Editing a minibinder against SecB

The target is the protein-export chaperone SecB from Bacillota, possibly a single domain of it.

Target sequence: MNIIMEFKSFRVISVDYKVENQNEDTNLDINEDEENDIANLRLNAGFSDIDDNGNAQLQLELNVKDSGDDFLRTIKLSVIGLFKFNEFENKDYTEKILRENGTAILMPYIRSYLSTLTGFDNSTDHLLLPTINVSAMFENE

Starting binder sequence: MPKFKWDFELSVDILGKNFGEPPKDFEYEFKKGDEEYEVYYKKGDDGRPKIKVDKKASPEVEKELRKESERIARIFQ

Modelled complex:
Amino acid sequence: MNIIMEFKSFRVISVDYKVENQNEDTNLDINEDEENDIANLRLNAGFSDIDDNGNAQLQLELNVKDSGDDFLRTIKLSVIGLFKFNEFENKDYTEKILRENGTAILMPYIRSYLSTLTGFDNSTDHLLLPTINVSAMFENE
Amino acid sequence: MPKFKWDFELSVDILGKNFGEPPKDFEYEFKKGDEEYEVYYKKGDDGRPKIKVDKKASPEVEKELRKESERIARIFQ
């Protein structure tokens, strides 16, 4: 088994979950069929260099803003994955592996965490990210 | 504390709250030079993307907008 990169662990760096009352007296002007059914999704990925011992880190940050009948919600979630390369002479290749494989390893954690956070709050809507195609994230690199 | 190179960013407005399925419609901002365009993407009845932009764009910019819109759509598939 020739594994070039090992996933060693991950850490949740921060979680910020805020809900505000959107209808602080009224939502009077709009009939109920005209909901604001928009969710803003922002995803950022940051990659460390690979150090002299083959260690590297990848950080994913997810920001979601959405609303419902009586709430405005902001969610910020940041996680870091810790990885170790067994071979790292070819810098271009190892950076590609960290970006693509590392992100593919961490994305399910982000997806599950968002689902858990929003599922625990029965006063708002449950959110589940769609499956993310990680190779499409990095097509122009 | 390692230094991070933050070279991936995606920011989109997804229309409809059911994230569990591929988004039907989304919008995002596209920047080219000094111009910013609001791009609206909808999957058409024939399966082809329909793209609307908030202001007139050159044929070159429209080609780039279509390529980016299709990449964003692939990210969610």

All structures and binding outcomes here are computed predictions, with no experimental measurements behind them.

1. What do the binder edits Asp13→Glu, in the first strand, and Phe19→Leu and Glu21→Lys, in the following loop, do together? Result: The mutant is predicted to be neutral, so the starting design remains the reference, the best design so far. Glu13 still lies against target Ile38 but lacks the hydrogen bond to target Asn40. Phe19 contacts target Ala39, Leu127, Leu128 and Leu129, whereas the smaller leucine only grazes Leu128. Either residue at binder position 21 hardly reaches target Pro130. The contacts do not explain why these losses cost so little.

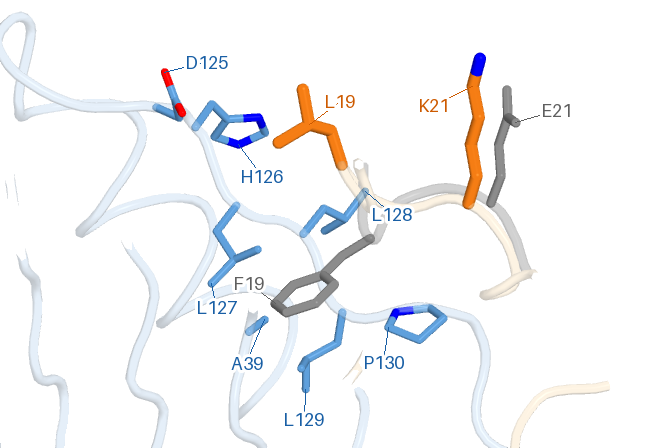
Phe19→Leu and Glu21→Lys near target Ala39 and Leu127 to Pro130, with old side chains gray, new ones orange and target residues blue. In every panel, a dashed line is a polar contact in that particular model; only those that persist from model to model count as bonds in the text.

2. How does the binder fare with Asp13→Trp alone? Result: Predicted affinity is higher, and this mutant becomes the reference. Aspartate touches target Ile38 and hydrogen-bonds to target Asn40, while tryptophan rests against both. Its broad ring probably covers enough surface to outweigh the lost bond. Binder Ser11 and Lys17 also gain packing against target Arg42 and Asp125, respectively.

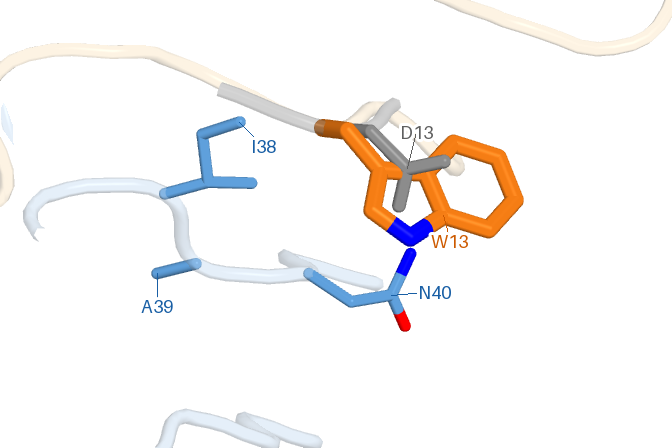
Asp13→Trp beside target Ile38, Ala39 and Asn40.

3. What follows from Pro2→Glu, in the binder's N-terminal loop? Result: The edit is predicted to be harmless, but is not kept. Proline sits against target Ser48 and Gln57, and glutamate only brushes Ser48, which suggests that this terminal packing contributes little.

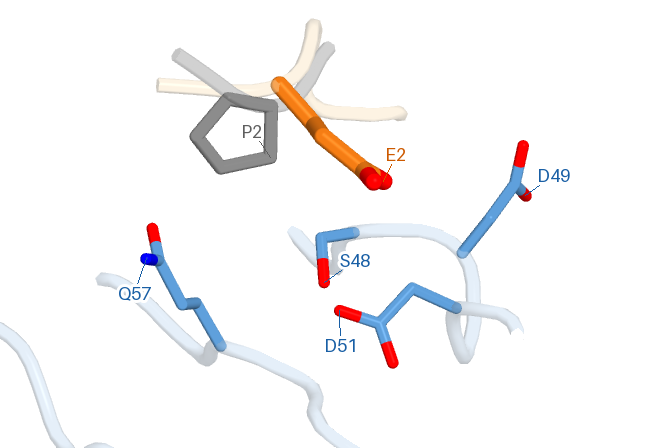
Pro2→Glu near target Ser48, Asp49 and Gln57.

4. What if the binder takes Glu9→Asp and Ser11→Glu in its first strand, plus Phe19→Leu? Result: The combination is predicted to be beneficial, and all three edits enter the reference. Where Glu9 simply touches target Asn44, Asp9 hydrogen-bonds to it and forms a salt bridge with target Arg42. Glu11 keeps serine's contact with that arginine, adding a salt bridge to it and a hydrogen bond to target Asn40. Leu19 meets target Ala39, whereas Phe19 in the previous reference only skims target Leu128. Pairing acidic groups with the arginine is a plausible source of the gain, though no edit is isolated.

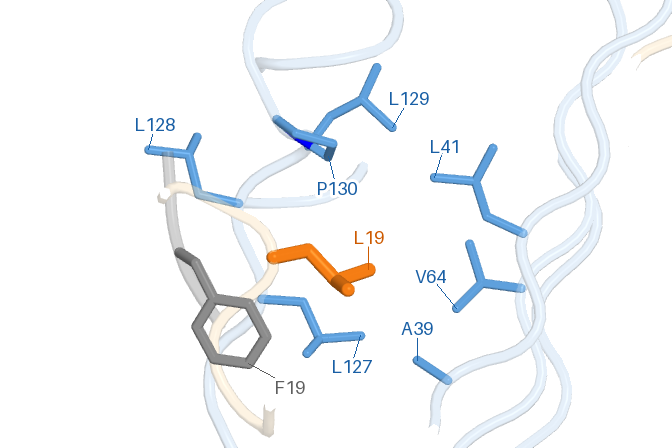
Phe19→Leu near target Ala39, Val64 and Leu128, with the old binder overlaid on the new pose.

5. What comes of the binder loop edits Gly20→Ser, Asp34→Lys and Ala57→Pro? Result: Predicted affinity is about the same, and the reference stands. Gly20 shares a backbone hydrogen bond with target Leu128, which serine replaces with packing. Binder positions 34 and 57 have no lasting target contact before or after. New contacts from binder Arg71 and Phe76 may offset the lost bond.

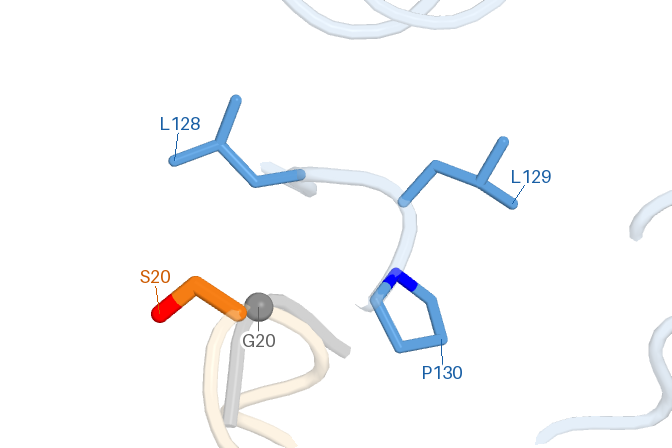
Gly20→Ser beside target Leu128, Leu129 and Pro130.

6. How does the binder respond to Lys5→Arg and Phe8→Val in the first strand, with Phe30→Tyr in the second? Result: The mutant is far less likely to bind, by the model, and is dropped. Phe8 nestles among target Leu43, Ala45, Met137 and Phe138. Valine loses both the Leu43 contact and the backbone hydrogen bond to Ala45, so it may be too small for this hydrophobic patch. Arg5 adds salt bridges to target Asp49 and Glu95, while binder Glu11 loses its bridge to target Arg42. Binder position 30 makes no steady contact with the target.

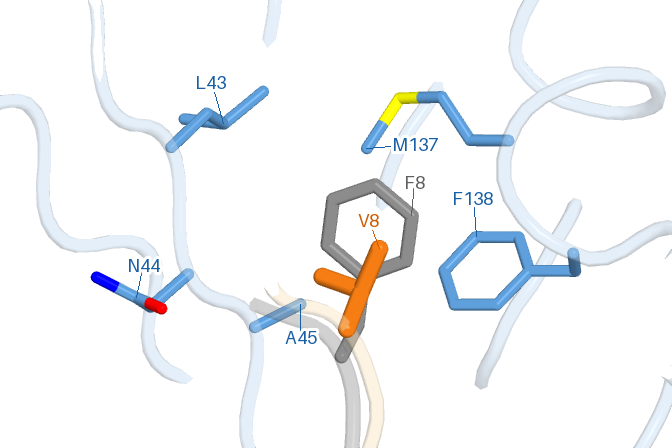
Phe8→Val among target Leu43, Ala45, Met137 and Phe138.

7. What happens when binder Phe8→Val comes instead with Ile14→Phe in the first strand and Glu38→Thr in the third? Result: Predicted affinity is much lower, and none of the edits is kept. Val8 retains the backbone bond to target Ala45 this time, yet again misses target Leu43. Phe14 preserves the backbone bond to target Ala39 and adds contact with target Leu41 and Pro130, while binder position 38 stays out of the interface. Two large losses sharing Val8 point to the missing ring, without proving it responsible.

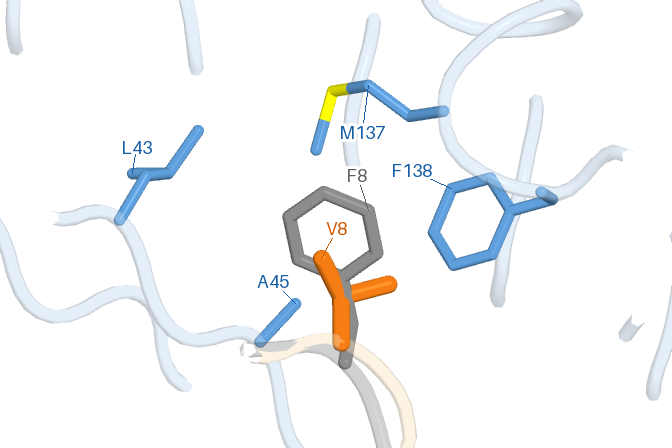
Phe8→Val with target Leu43, Ala45, Met137 and Phe138.

8. What is the effect of binder Asp9→Val and Glu11→Ser, together with Phe76→Met in the helix? Result: These edits are predicted to destabilize the complex greatly, so the reference holds. Both salt bridges to target Arg42 disappear, as do these positions' hydrogen bonds to target Asn44 and Asn40. Val9 turns toward target Leu43, Ala45 and Met137, and binder Phe8 loses its Leu43 contact and its backbone bond to Ala45. The hydrophobic valine may be competing for that patch and shifting the strand pairing. Met76 keeps phenylalanine's contact with target Pro130 but loses target Ile132.

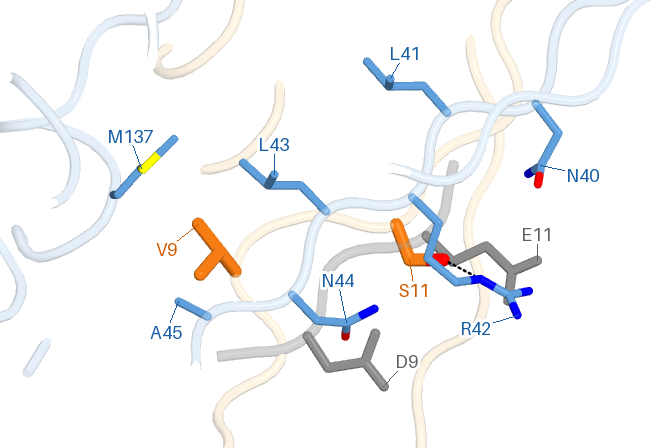
Asp9→Val and Glu11→Ser along target Asn40 to Ala45, with Met137.

9. Where do Ile14→Phe, Leu19→Val and the helix edit Arg74→Ala leave the binder? Result: The set is predicted to be harmful and is discarded. Phe14 keeps the backbone bond to target Ala39 and gains target Leu41, while Val19 touches target Leu127 as well as Ala39. Alanine cannot replace the salt bridge from Arg74 to target Glu139. That loss may outweigh the added packing, although the edits cannot be separated.

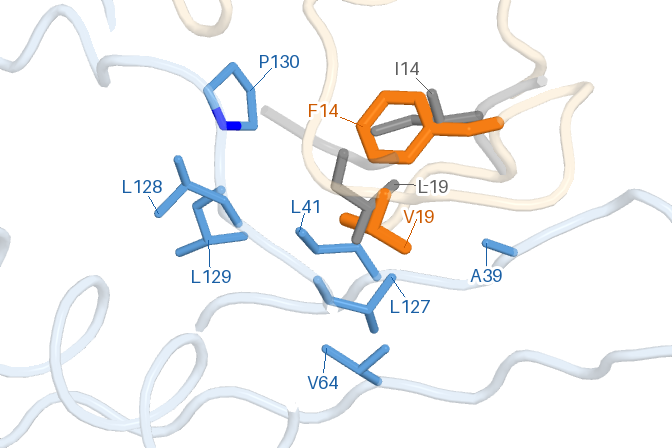
Ile14→Phe and Leu19→Val near target Ala39, Leu41 and Leu127.

10. What about Phe8→Glu, Asp9→Glu and Trp13→Asp, all in the binder's first strand? Result: The mutant is predicted to be strongly deleterious, leaving the reference unchanged. Glu8 abandons phenylalanine's hydrophobic patch for target Arg42 and Asn44. Glu9 leaves those two residues for target Ala45, Met137 and Phe138, bridging to target Arg99 but approaching the like charge of target Glu141. This exchange suggests a slipped strand, with a charge where a ring fits better. Asp13 restores a hydrogen bond to target Asn40 in place of ring packing.

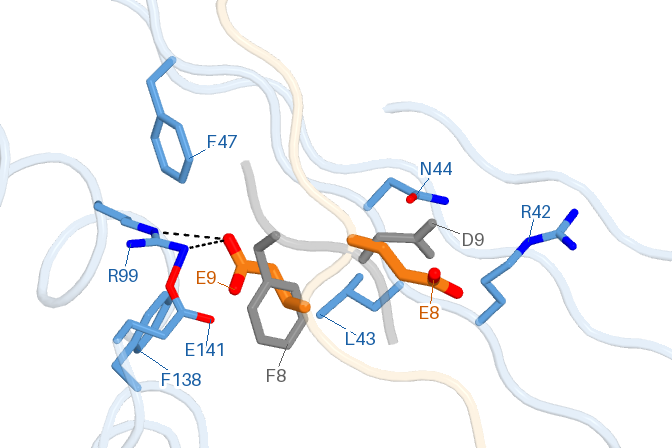
Asp9→Glu and Phe8→Glu near target Arg42, Asn44, Arg99 and Phe138.

11. How do binder Leu15→His, at the end of the first strand, Leu19→Trp in the loop and Arg71→Met in the helix play out? Result: Predicted affinity is much higher, and the mutant becomes the reference. Leu19 contacts only target Ala39, but tryptophan also reaches target Val64, Asp66, Leu127 and Pro130 and hydrogen-bonds to Asp66. An indole offers a wide nonpolar face and an NH donor, which seems to suit this mixed site. His15 settles against target Ile38, which leucine only grazes. Met71 gives up arginine's hydrogen bond to the backbone of target Met137. This mutant alone cannot apportion the credit.

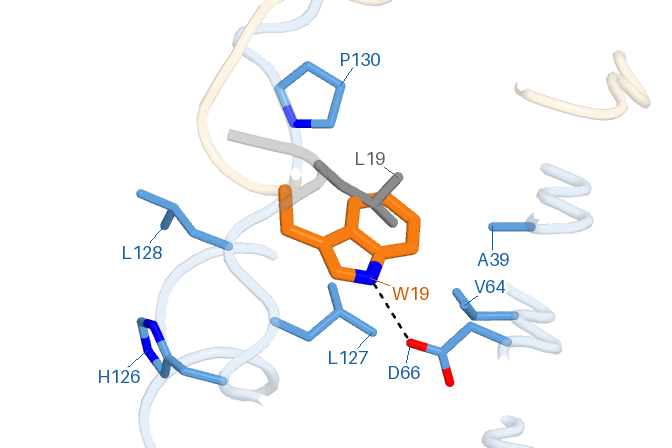
Leu19→Trp among target Ala39, Val64, Asp66, Leu127 and Pro130.

12. What does the single binder reversal Trp19→Leu do? Result: By the model, the mutant is less likely to bind, so tryptophan stays. Leucine merely brushes target Leu128, losing the ring's packing and its hydrogen bond to target Asp66. Backbone bonds from binder Val12 to target Asn40 and from binder Lys17 to target Asp37 also go. This isolates Trp19 as a contributor to the previous predicted gain.

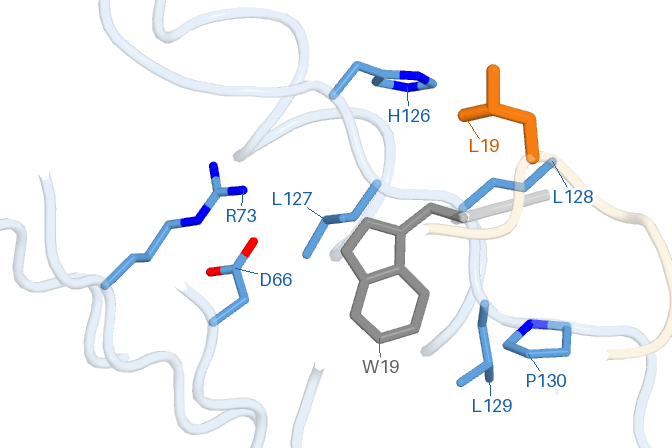
Trp19→Leu near target Asp66, Leu127, Leu128 and Pro130.

13. What if the binder's first strand carries Phe8→Tyr, Glu11→Ser and Trp13→Gln? Result: Together they are predicted to be neutral and are not adopted. Tyr8 loses target Leu43 but holds target Ala45, Met137 and Phe138, adding a hydrogen bond to the Met137 backbone. An aromatic ring may therefore matter more than the Leu43 contact itself. Ser11 loses the salt bridge to target Arg42 and the hydrogen bond to target Asn40. Gln13 stays on target Ile38 and makes its own bond to Asn40, perhaps compensating.

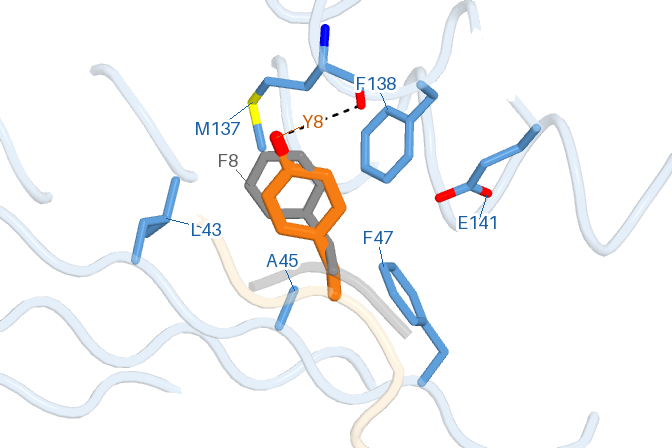
Phe8→Tyr among target Leu43, Ala45, Met137 and Phe138.

14. How does the binder do with Glu11→Trp, Trp13→Asn and Trp19→Tyr? Result: Predicted affinity is lower, and the reference is retained. Trp11 still hydrogen-bonds to target Asn40 and touches target Arg42, but cannot form the salt bridge. Asn13 keeps contact with target Ile38 and Asn40, adding a hydrogen bond to the latter. Tyr19 loses tryptophan's contacts and only skims target Leu128, hinting that an aromatic ring alone is not enough there.

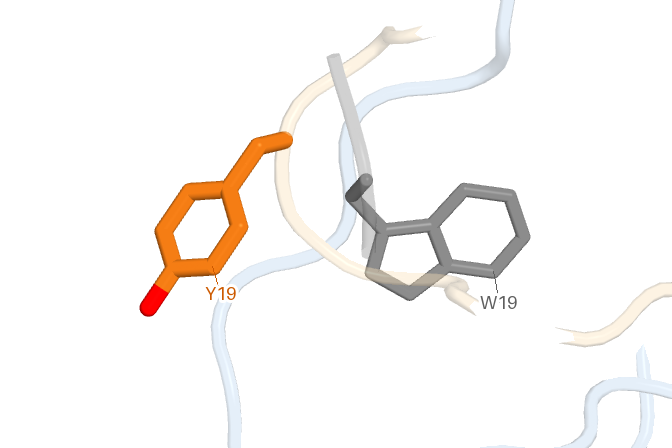
Trp19→Tyr, with the old binder overlaid on the new pose and no target residue near enough to draw.

15. What comes of binder Asp7→Val and Leu10→Ile in the first strand, joined by Trp19→Ile? Result: The edits are predicted to destabilize the complex severely and are set aside. Val7 and Ile10 preserve the backbone bonds to target Ala45 and Leu43, respectively, but valine lacks aspartate's salt bridge to target Arg99. Ile19 gives up tryptophan's site for a faint contact with target Leu128. Binder Glu11 also loses its bridge to target Arg42, so several losses probably add up.

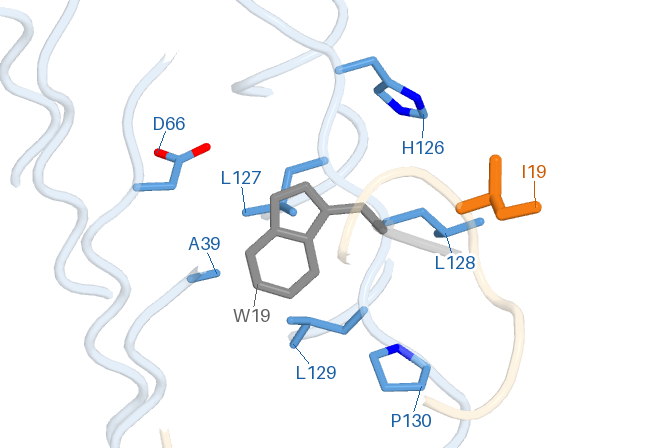
Trp19→Ile near target Ala39, Asp66 and Leu127 to Pro130.

16. What happens with Lys5→Arg, Trp19→Leu and Met71→Arg in the binder? Result: This combination is predicted to be deleterious and is not carried forward. Arg5 gains salt bridges to target Asp49 and Glu95, though it nears the positive target Arg99. Arg71 recovers the hydrogen bond to the backbone of target Met137. Leu19 again has only a glancing contact with target Leu128, and the new polar contacts apparently cannot make up for the missing tryptophan.

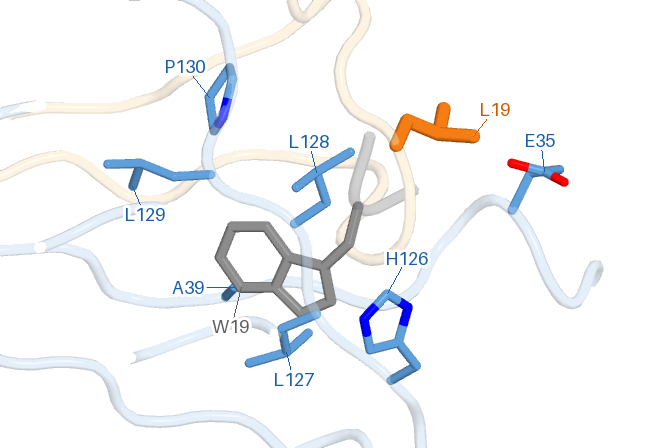
Trp19→Leu near target Ala39 and His126 to Pro130.

17. What does binder Lys5→Arg do on its own? Result: Predicted affinity is essentially unchanged, and lysine is kept. Both residues make the backbone hydrogen bond to target Phe47, and arginine adds a salt bridge to target Asp49 that seems worth little. The earlier losses in mutants carrying Arg5 thus probably arise from their other edits.

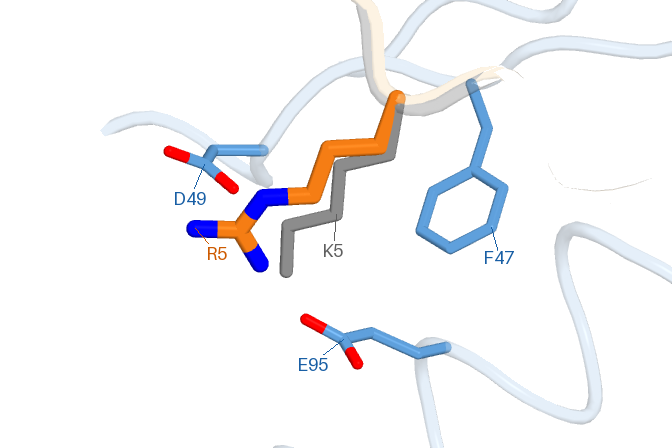
Lys5→Arg near target Phe47, Asp49 and Glu95.

The best design overall is mutant 11, with much higher predicted affinity than the start. It carries Glu9→Asp, Ser11→Glu, Asp13→Trp, Leu15→His, Phe19→Trp and Arg71→Met.

Final binder sequence: MPKFKWDFDLEVWIHGKNWGEPPKDFEYEFKKGDEEYEVYYKKGDDGRPKIKVDKKASPEVEKELRKESEMIARIFQ

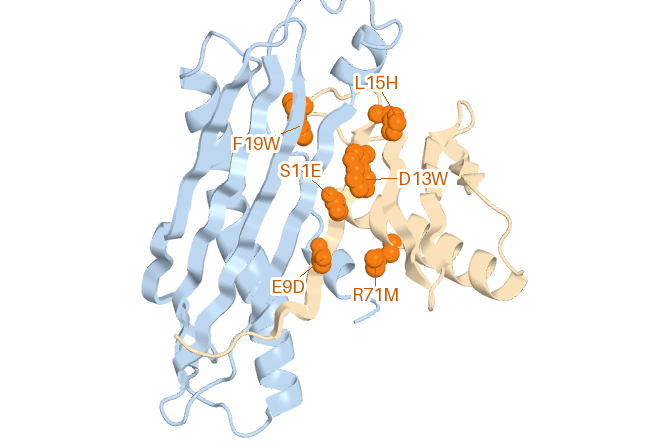
The whole final complex, with the target pale blue, the binder pale orange and side chains that differ from the start as orange spheres.

The predictions favor a binder whose first strand pairs, backbone to backbone, with the target stretch from Ala39 to Phe47. Binder position 8 calls for an aromatic ring, phenylalanine or apparently tyrosine, against target Ala45, Met137 and Phe138. Acidic residues suit binder position 7, facing target Arg99, and positions 9 and 11, facing target Arg42, although serine at 11 is tolerated in one combination. At binder position 13, tryptophan over target Ile38 is favored above aspartate, and glutamine may also serve.

Beyond the strand, the clearest predicted preference is tryptophan at binder position 19, combining hydrophobic packing with a hydrogen bond to target Asp66. The favored design also retains binder Arg74 opposite target Glu139, and packing from binder Phe4, Trp6, Ile75 and Phe76, though none of these is tested alone. Leucine in place of binder Trp19 is disfavored. On the less certain evidence of combined edits, so are isoleucine or tyrosine there, valine or glutamate at position 8, valine at 7 or 9, and alanine at 74.